Mutating a nanobody against the toxin RelE

The starting design is a nanobody (VHH) that sets all three of its CDR loops against a mostly helical face of the addiction module toxin RelE from Bdellovibrionales bacterium RBG_16_40_8.

Target: MSKRWGVELTAEAEKKLRVDFKSGVINPDDIKIIKRWIADVEELGIEFAQHKPDWRDHELDGQWKGHRAISFSFSGRVIYRIEDEKIVVRVVRVTADHDYKK

Starting nanobody: QVQLVESGGGLVQPGGSLRLSCVDSRSNVVILGDNWYRQAPGKERELVAALSLGVRTNYADSVKGRFTISRDNAKNTVYLQMRDLKPEDTAVYYCNLELLTGSSDDPWGQGTQVTVSS

A model of the two together, with the target as the first chain:
Amino acid sequence: MSKRWGVELTAEAEKKLRVDFKSGVINPDDIKIIKRWIADVEELGIEFAQHKPDWRDHELDGQWKGHRAISFSFSGRVIYRIEDEKIVVRVVRVTADHDYKK
Amino acid sequence: QVQLVESGGGLVQPGGSLRLSCVDSRSNVVILGDNWYRQAPGKERELVAALSLGVRTNYADSVKGRFTISRDNAKNTVYLQMRDLKPEDTAVYYCNLELLTGSSDDPWGQGTQVTVSS
């Protein structure tokens, strides 16, 4: 069997997602698109997802050095790191206002 | 590989109350939705109550004001508190979790029977 990646959210990322969903900053359509990205990672692998142009996957620097981001909307980003030894993509933040750069 | 176990069903008189429980084996996966469905004999399965991301509730019109959905994350349990039960609430009740994963195979419980009989 080929390596099967999992996607997991940190407790902090899950909490922020719930808050932003309650306020409407992240809506059901955003969740649907985030699930599509998770499917690409879990079914096809992190390398596949990183090379799919629609995700705009890229490295971050500064305070987020060692992390990557994908886009799920104009302003919406998933920030993650790879835990290769666990075969896990660790989502550390889901945001819809570019606040991760502040 | 999340497994669900429902309990709390039974026979109750009209006007009575029951609390259904659904224990899940979740670890490291965000629950997008906790759902209770029911299916009466000869009818299609219908959504009864939903709790979206632990913060938004939605109920079928036929149960609003009588049923309450809630989740206790410390116990990995979602509840359906049913009050003022009526004969038309007689059905098998199923819990279902909508998970933040790439899979479309959201888990279902095996169901628990609720019978409301005078």

Residues are numbered sequentially along each chain, not by an antibody scheme. None of these binders has been made or assayed; all structures and outcomes are computed.

In CDR1, N28 rests on the target's strand residue E8, V30 on target L9 and E14, and L32 on target I31 and K35. In CDR2, L53 lies against target F21 and I31 while its backbone hydrogen-bonds to target R18. Binder V55 covers target F21 and K22, and binder R56 leans on F21 and bonds to its backbone. In CDR3, L100 sits against target L9, K35 and I38, flanked by backbone hydrogen bonds from L99 to target K35 and from G102 to target E42.

Each candidate carries one nanobody mutation and is compared with the baseline, the best design up to that point.

1. T101E on the target: probable impairment. This CDR3 threonine only grazes target K35, I38 and E42, and with glutamate the complex cannot be modelled with confidence. A carboxylate may be unwelcome between hydrophobic I38 and acidic E42. The starting design remains the baseline.

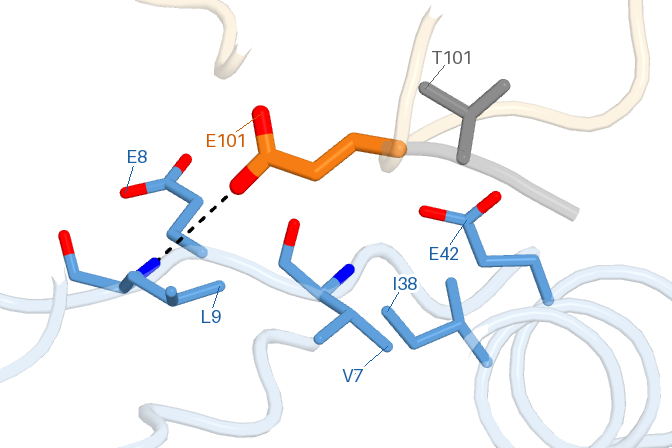
T101E near target V7, E8, L9, I38 and E42, with the old side chain gray, the new one orange and target residues blue. Only one of the repeated predictions is pictured each time, with dashes for its possible hydrogen bonds; some don't hold up in repeat predictions, and the text doesn't count them.

2. One would expect the S52D variant to bind more tightly than the baseline. Serine and aspartate alike just brush target F21 from CDR2, and the contacts change in CDR3 instead: T101 settles on target V7 and I38, S103 hydrogen-bonds to target R4, and L100 leaves target L9. A negative charge may suit a loop facing the target's basic R18 and K22, although no salt bridge appears. S52D enters the baseline.

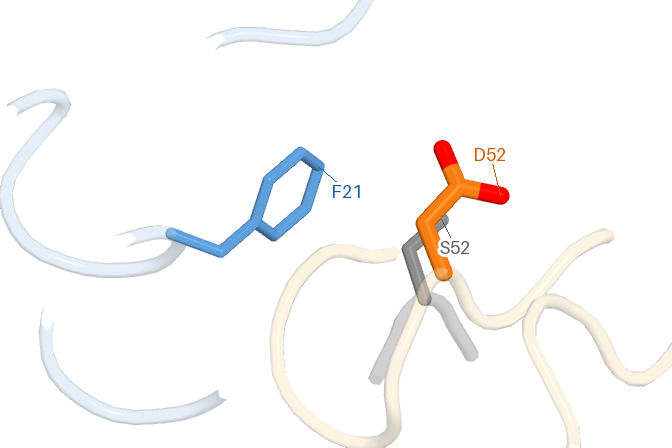
S52D beside target F21.

3. The predicted effect of L100R on binding is a large reduction. Leucine packs against target I38 and K35, whereas the arginine variant has no reliable pose. Arginine probably fits poorly because it is long and brings a positive charge to a greasy patch beside a lysine. Leucine stays.

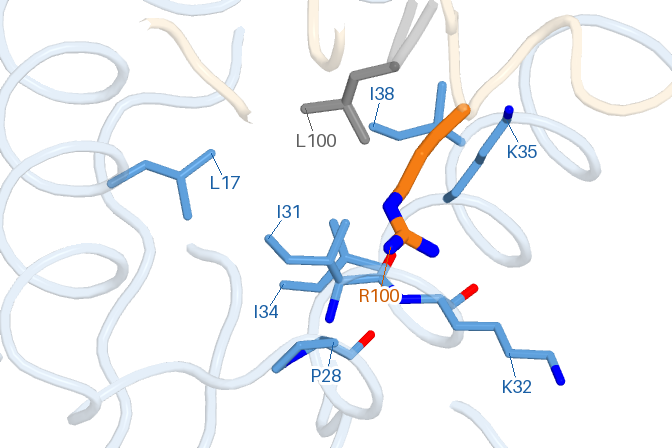
L100R laid onto the earlier design's pose, with target residues including L17, I34, K35 and I38.

4. Predicted affinity class for G54F: compromised. The CDR2 glycine hardly reaches target R18. Phenylalanine does pack on that arginine, but the backbone hydrogen bond from binder L53 to R18 disappears. The ring seems to gain its contact at the expense of a more useful one, and the mutation is dropped.

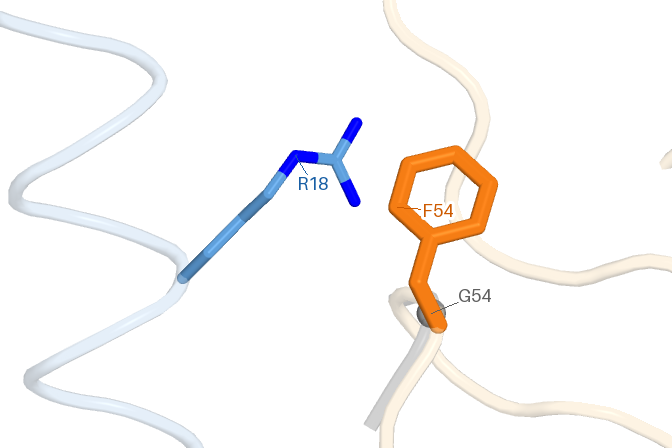
G54F beside target R18.

5. With S103R, computed binding comes out about equal to the baseline's. The CDR3 serine hydrogen-bonds to target R4 and meets target E42 through both packing and a backbone bond. Arginine keeps the packing, loses the hydrogen bonds and places its charge near the like-charged R4. These contacts do not explain why it costs so little. The baseline is unchanged.

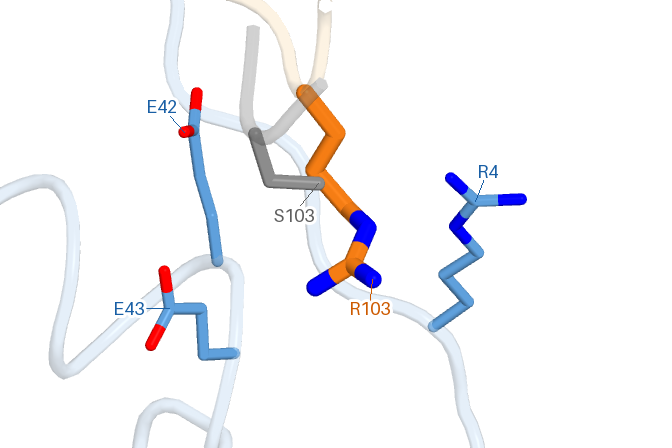
S103R with target R4, E42 and E43.

6. Carrying V55G, the binder is predicted to be improved in binding. Valine lies on target F21 and K22, while glycine makes no lasting contact, and binder R56 also stops packing on F21. However, the backbone of binder I31, in CDR1, now hydrogen-bonds to target R18. A smaller, more flexible residue may let the loops settle better around that arginine. V55G joins S52D in the baseline.

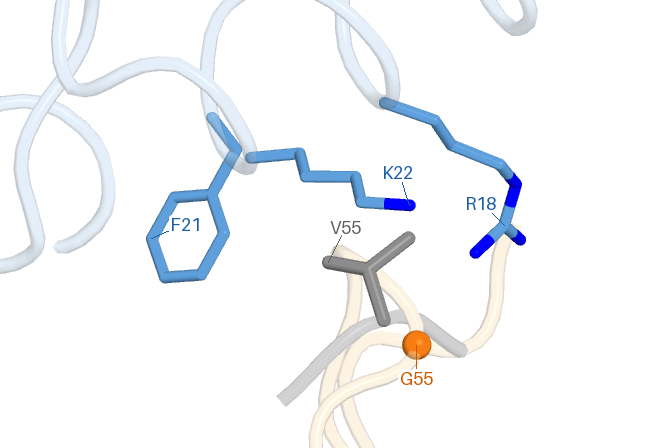
V55G with target R18, F21 and K22.

7. V30I on the target: probable impairment. Isoleucine touches target L9 and E14 just as valine does, but the adjacent backbone bond from binder I31 to target R18 is lost. One extra methylene may be enough to nudge CDR1 out of position. Valine is retained.

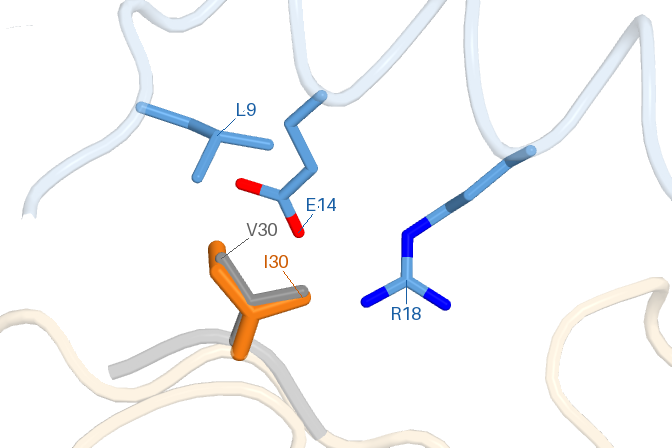
V30I with target L9, E14 and R18.

8. One would expect the L100D variant to bind far more weakly than the baseline. Leucine's packing on target K35 and I38 gives way to a complex with no dependable arrangement. Aspartate could in principle pair with K35, yet it fails as arginine does, suggesting that the loss of hydrophobic surface matters more than the sign of the charge. The mutation is discarded.

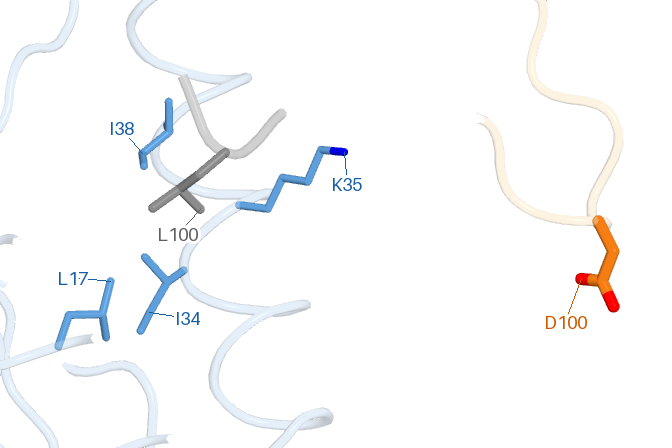
L100D laid onto the earlier design's pose, with target L17, I34, K35 and I38.

9. The predicted effect of D34A on binding is neutral. Neither side chain at this CDR1 position keeps contact with the target, although the interface shifts. Binder N28 gains a hydrogen bond to target E8, and L100 regains target L9. Against this, binder R71 approaches the like-charged target R18, L99 loses its bond to target K35, and T101 leaves target V7 and I38. The changes may simply cancel, and aspartate stays.

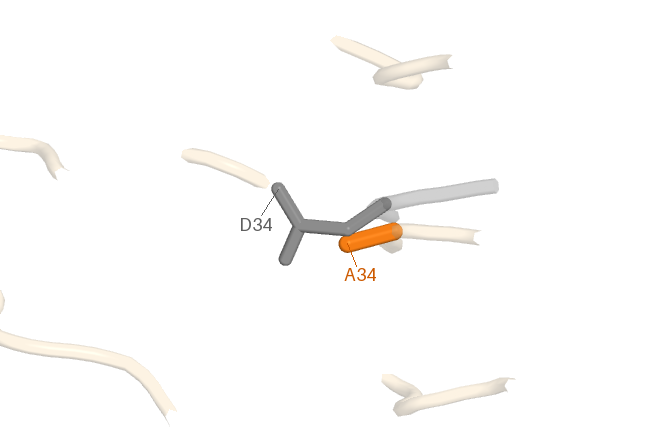
D34A, with no target residue close enough to be drawn.

10. Predicted affinity class for G102A: unaltered. Alanine preserves glycine's backbone bond to target E42 and adds packing on target A39, E42 and E43. Binder T101 meanwhile trades its contacts with target V7 and I38 for a hydrogen bond to E42. There appears to be room for a methyl group but little reward for it, so the baseline keeps glycine.

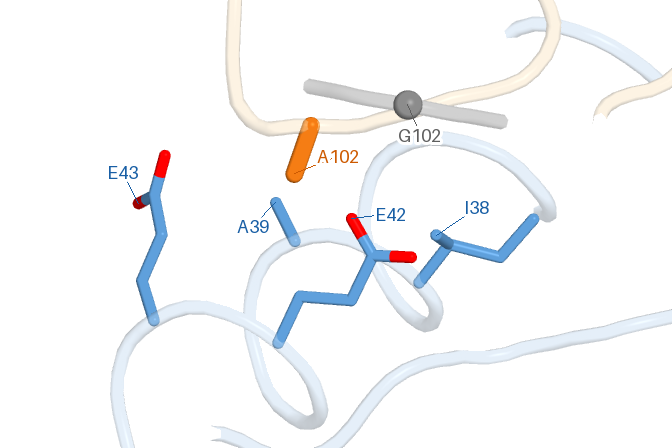
G102A with target I38, A39, E42 and E43, the old binder laid onto the new pose.

11. With L99V, computed binding comes out weaker than the baseline's. Both residues bond to target K35 through the backbone, and binder L100 even recovers target L9, so the contacts do not account for the decline. A beta-branched side chain might support the shape of CDR3 less well. L99 is kept.

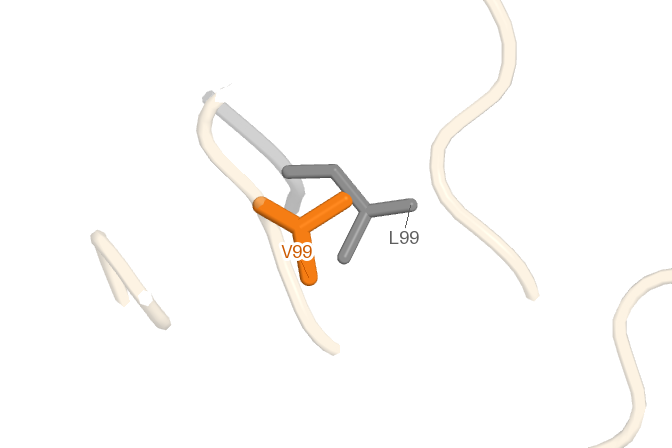
L99V, with no target residue close enough to be drawn.

12. Carrying D52K, the binder is predicted to be impaired in binding. Aspartate's faint contact with target F21 goes, lysine finds no stable partner, and binder I31 loses its backbone bond to target R18. Reversing the charge near a basic stretch of helix could be responsible, as could the longer side chain. The baseline retains D52.

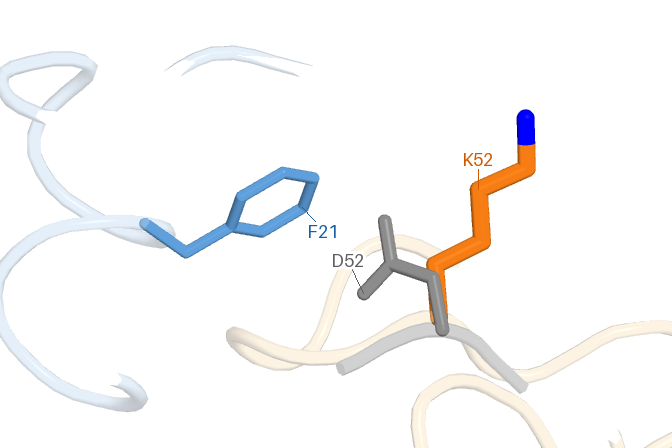
D52K beside target F21.

13. L100N on the target: probable severe impairment. Asparagine is neutral and close to leucine in size, yet replacing the leucine that lies on target K35 and I38 again leaves no trustworthy pose. Positive, negative and uncharged polar residues all fail here, which points to a need for a hydrophobic side chain. The mutation is rejected.

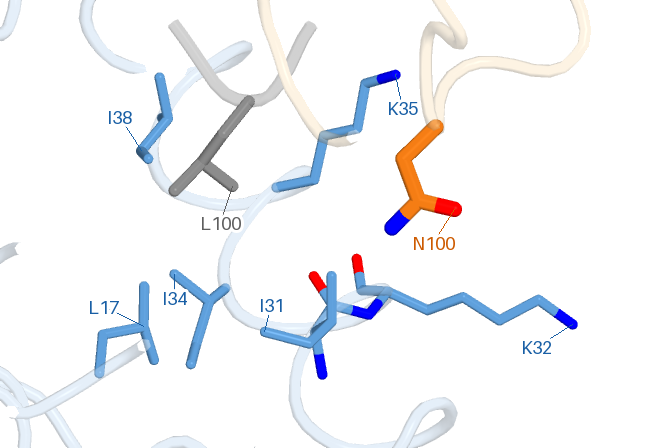
L100N laid onto the earlier design's pose, with target residues including L17, I34, K35 and I38.

14. One would expect the L53Q variant to bind far more weakly than the baseline. Leucine packs on target R18 and F21 and bonds to R18 through its backbone; with glutamine, the binder cannot be placed confidently. Since glutamine has the same backbone groups, the likely cause is a polar amide replacing hydrocarbon against the F21 ring and the aliphatic stem of R18. L53 stays.

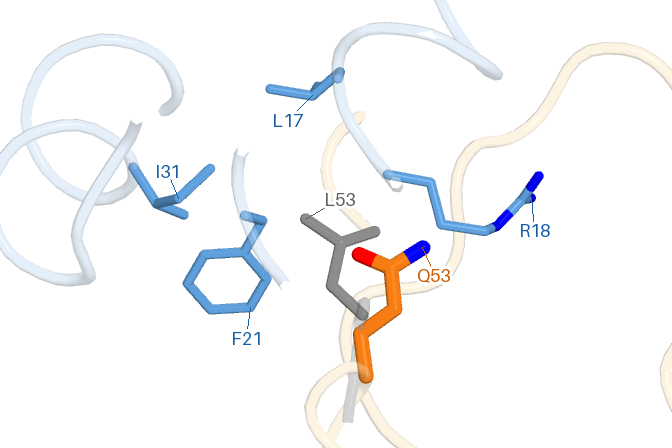
L53Q with target L17, R18, F21 and I31.

15. The predicted effect of G102E on binding is neutral. The backbone bond to target E42 survives, although the new carboxylate lies near that residue's own negative charge. Binder S103 gains packing on target K35, and T101 leaves target I38. Together with G102A, this suggests that the position works mainly through its backbone. The baseline does not change.

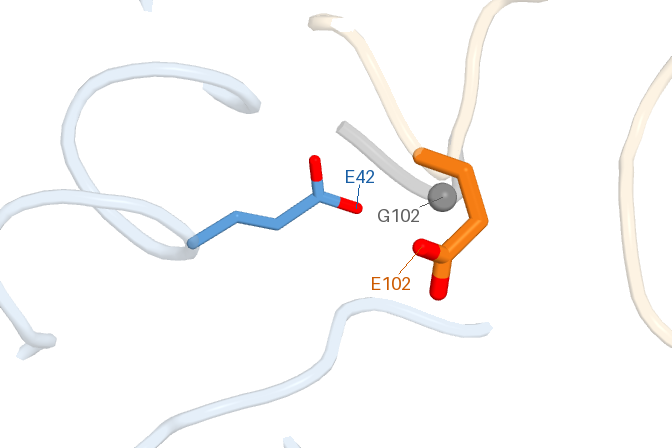
G102E beside target E42.

16. Predicted affinity class for S104G: improved. Neither residue holds a contact with the target. Further along CDR3, L100 returns to target L9 while T101 lifts off target V7 and I38. The same exchange accompanies the neutral D34A, so it cannot by itself explain the gain; glycine may let the loop adopt a less strained shape. S104G is added to the baseline.

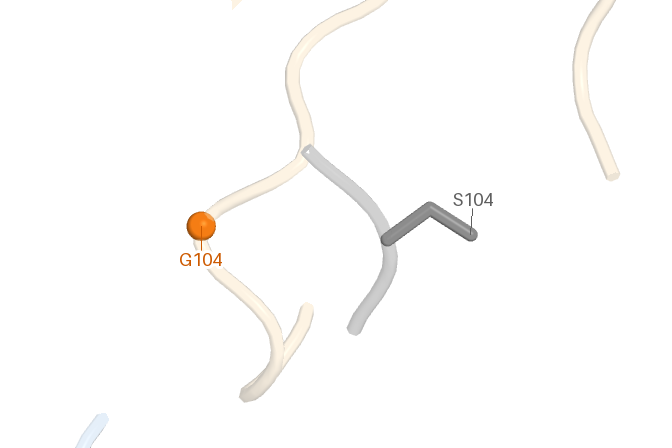
S104G, with the old binder laid onto the new pose and no target residue close enough to be drawn.

17. With D52Y, computed binding comes out weaker than the baseline's. Tyrosine does not stack on target F21 and loses even aspartate's slight touch. The backbones of binder I31 and L53 both release target R18, and L100 leaves target L9, although T101 regains target I38. As with lysine, a larger residue lacking the negative charge appears to unsettle the loops around R18. Aspartate is kept.

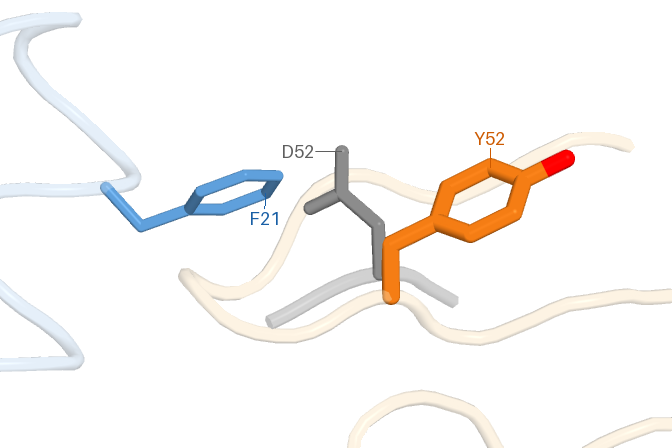
D52Y beside target F21.

The best design overall is S52D/V55G/S104G. It is predicted to bind far better than the starting design, with a confidently modelled interface, although none of its mutated residues makes a substantial contact of its own.

Final nanobody: QVQLVESGGGLVQPGGSLRLSCVDSRSNVVILGDNWYRQAPGKERELVAALDLGGRTNYADSVKGRFTISRDNAKNTVYLQMRDLKPEDTAVYYCNLELLTGSGDDPWGQGTQVTVSS

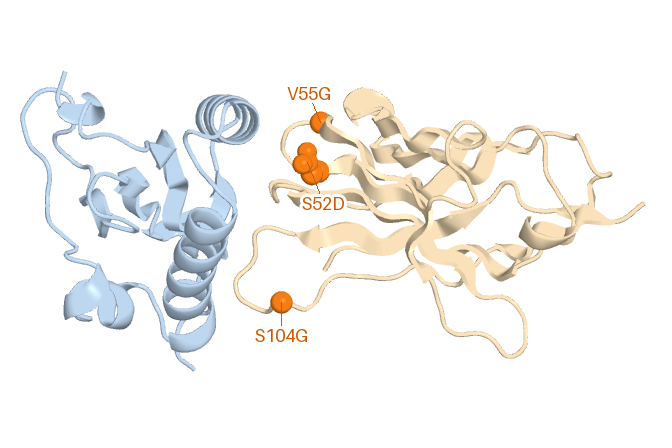
The final complex, with the target pale blue, the binder pale orange and the side chains that differ from the start as orange spheres.

For this target, the predictions favor hydrophobic anchors supported by backbone hydrogen bonds. Binder L53 covers target L17, R18 and F21, and binder L100 covers target L9, K35 and I38; every polar replacement tried at these leucines is heavily penalized. In CDR1, valine is preferred to isoleucine at position 30, against target L9 and E14. Binder N28 on target E8 and L32 on target I31 and K35 complete that side, though neither is varied.

The backbone bonds run from binder I31 and L53 to target R18, from L99 to target K35, and from G102 to target E42. Those to R18 appear most worth protecting, since every candidate that loses one is predicted to bind more weakly. Around them, the predictions favor aspartate at binder position 52, glycine at 55 and 104, and leucine over valine at 99, while the substitutions tried at 34, 102 and 103 make little difference. They disfavor glutamate at 101, lysine or tyrosine at 52, phenylalanine at 54 and, most of all, polar side chains at 53 and 100.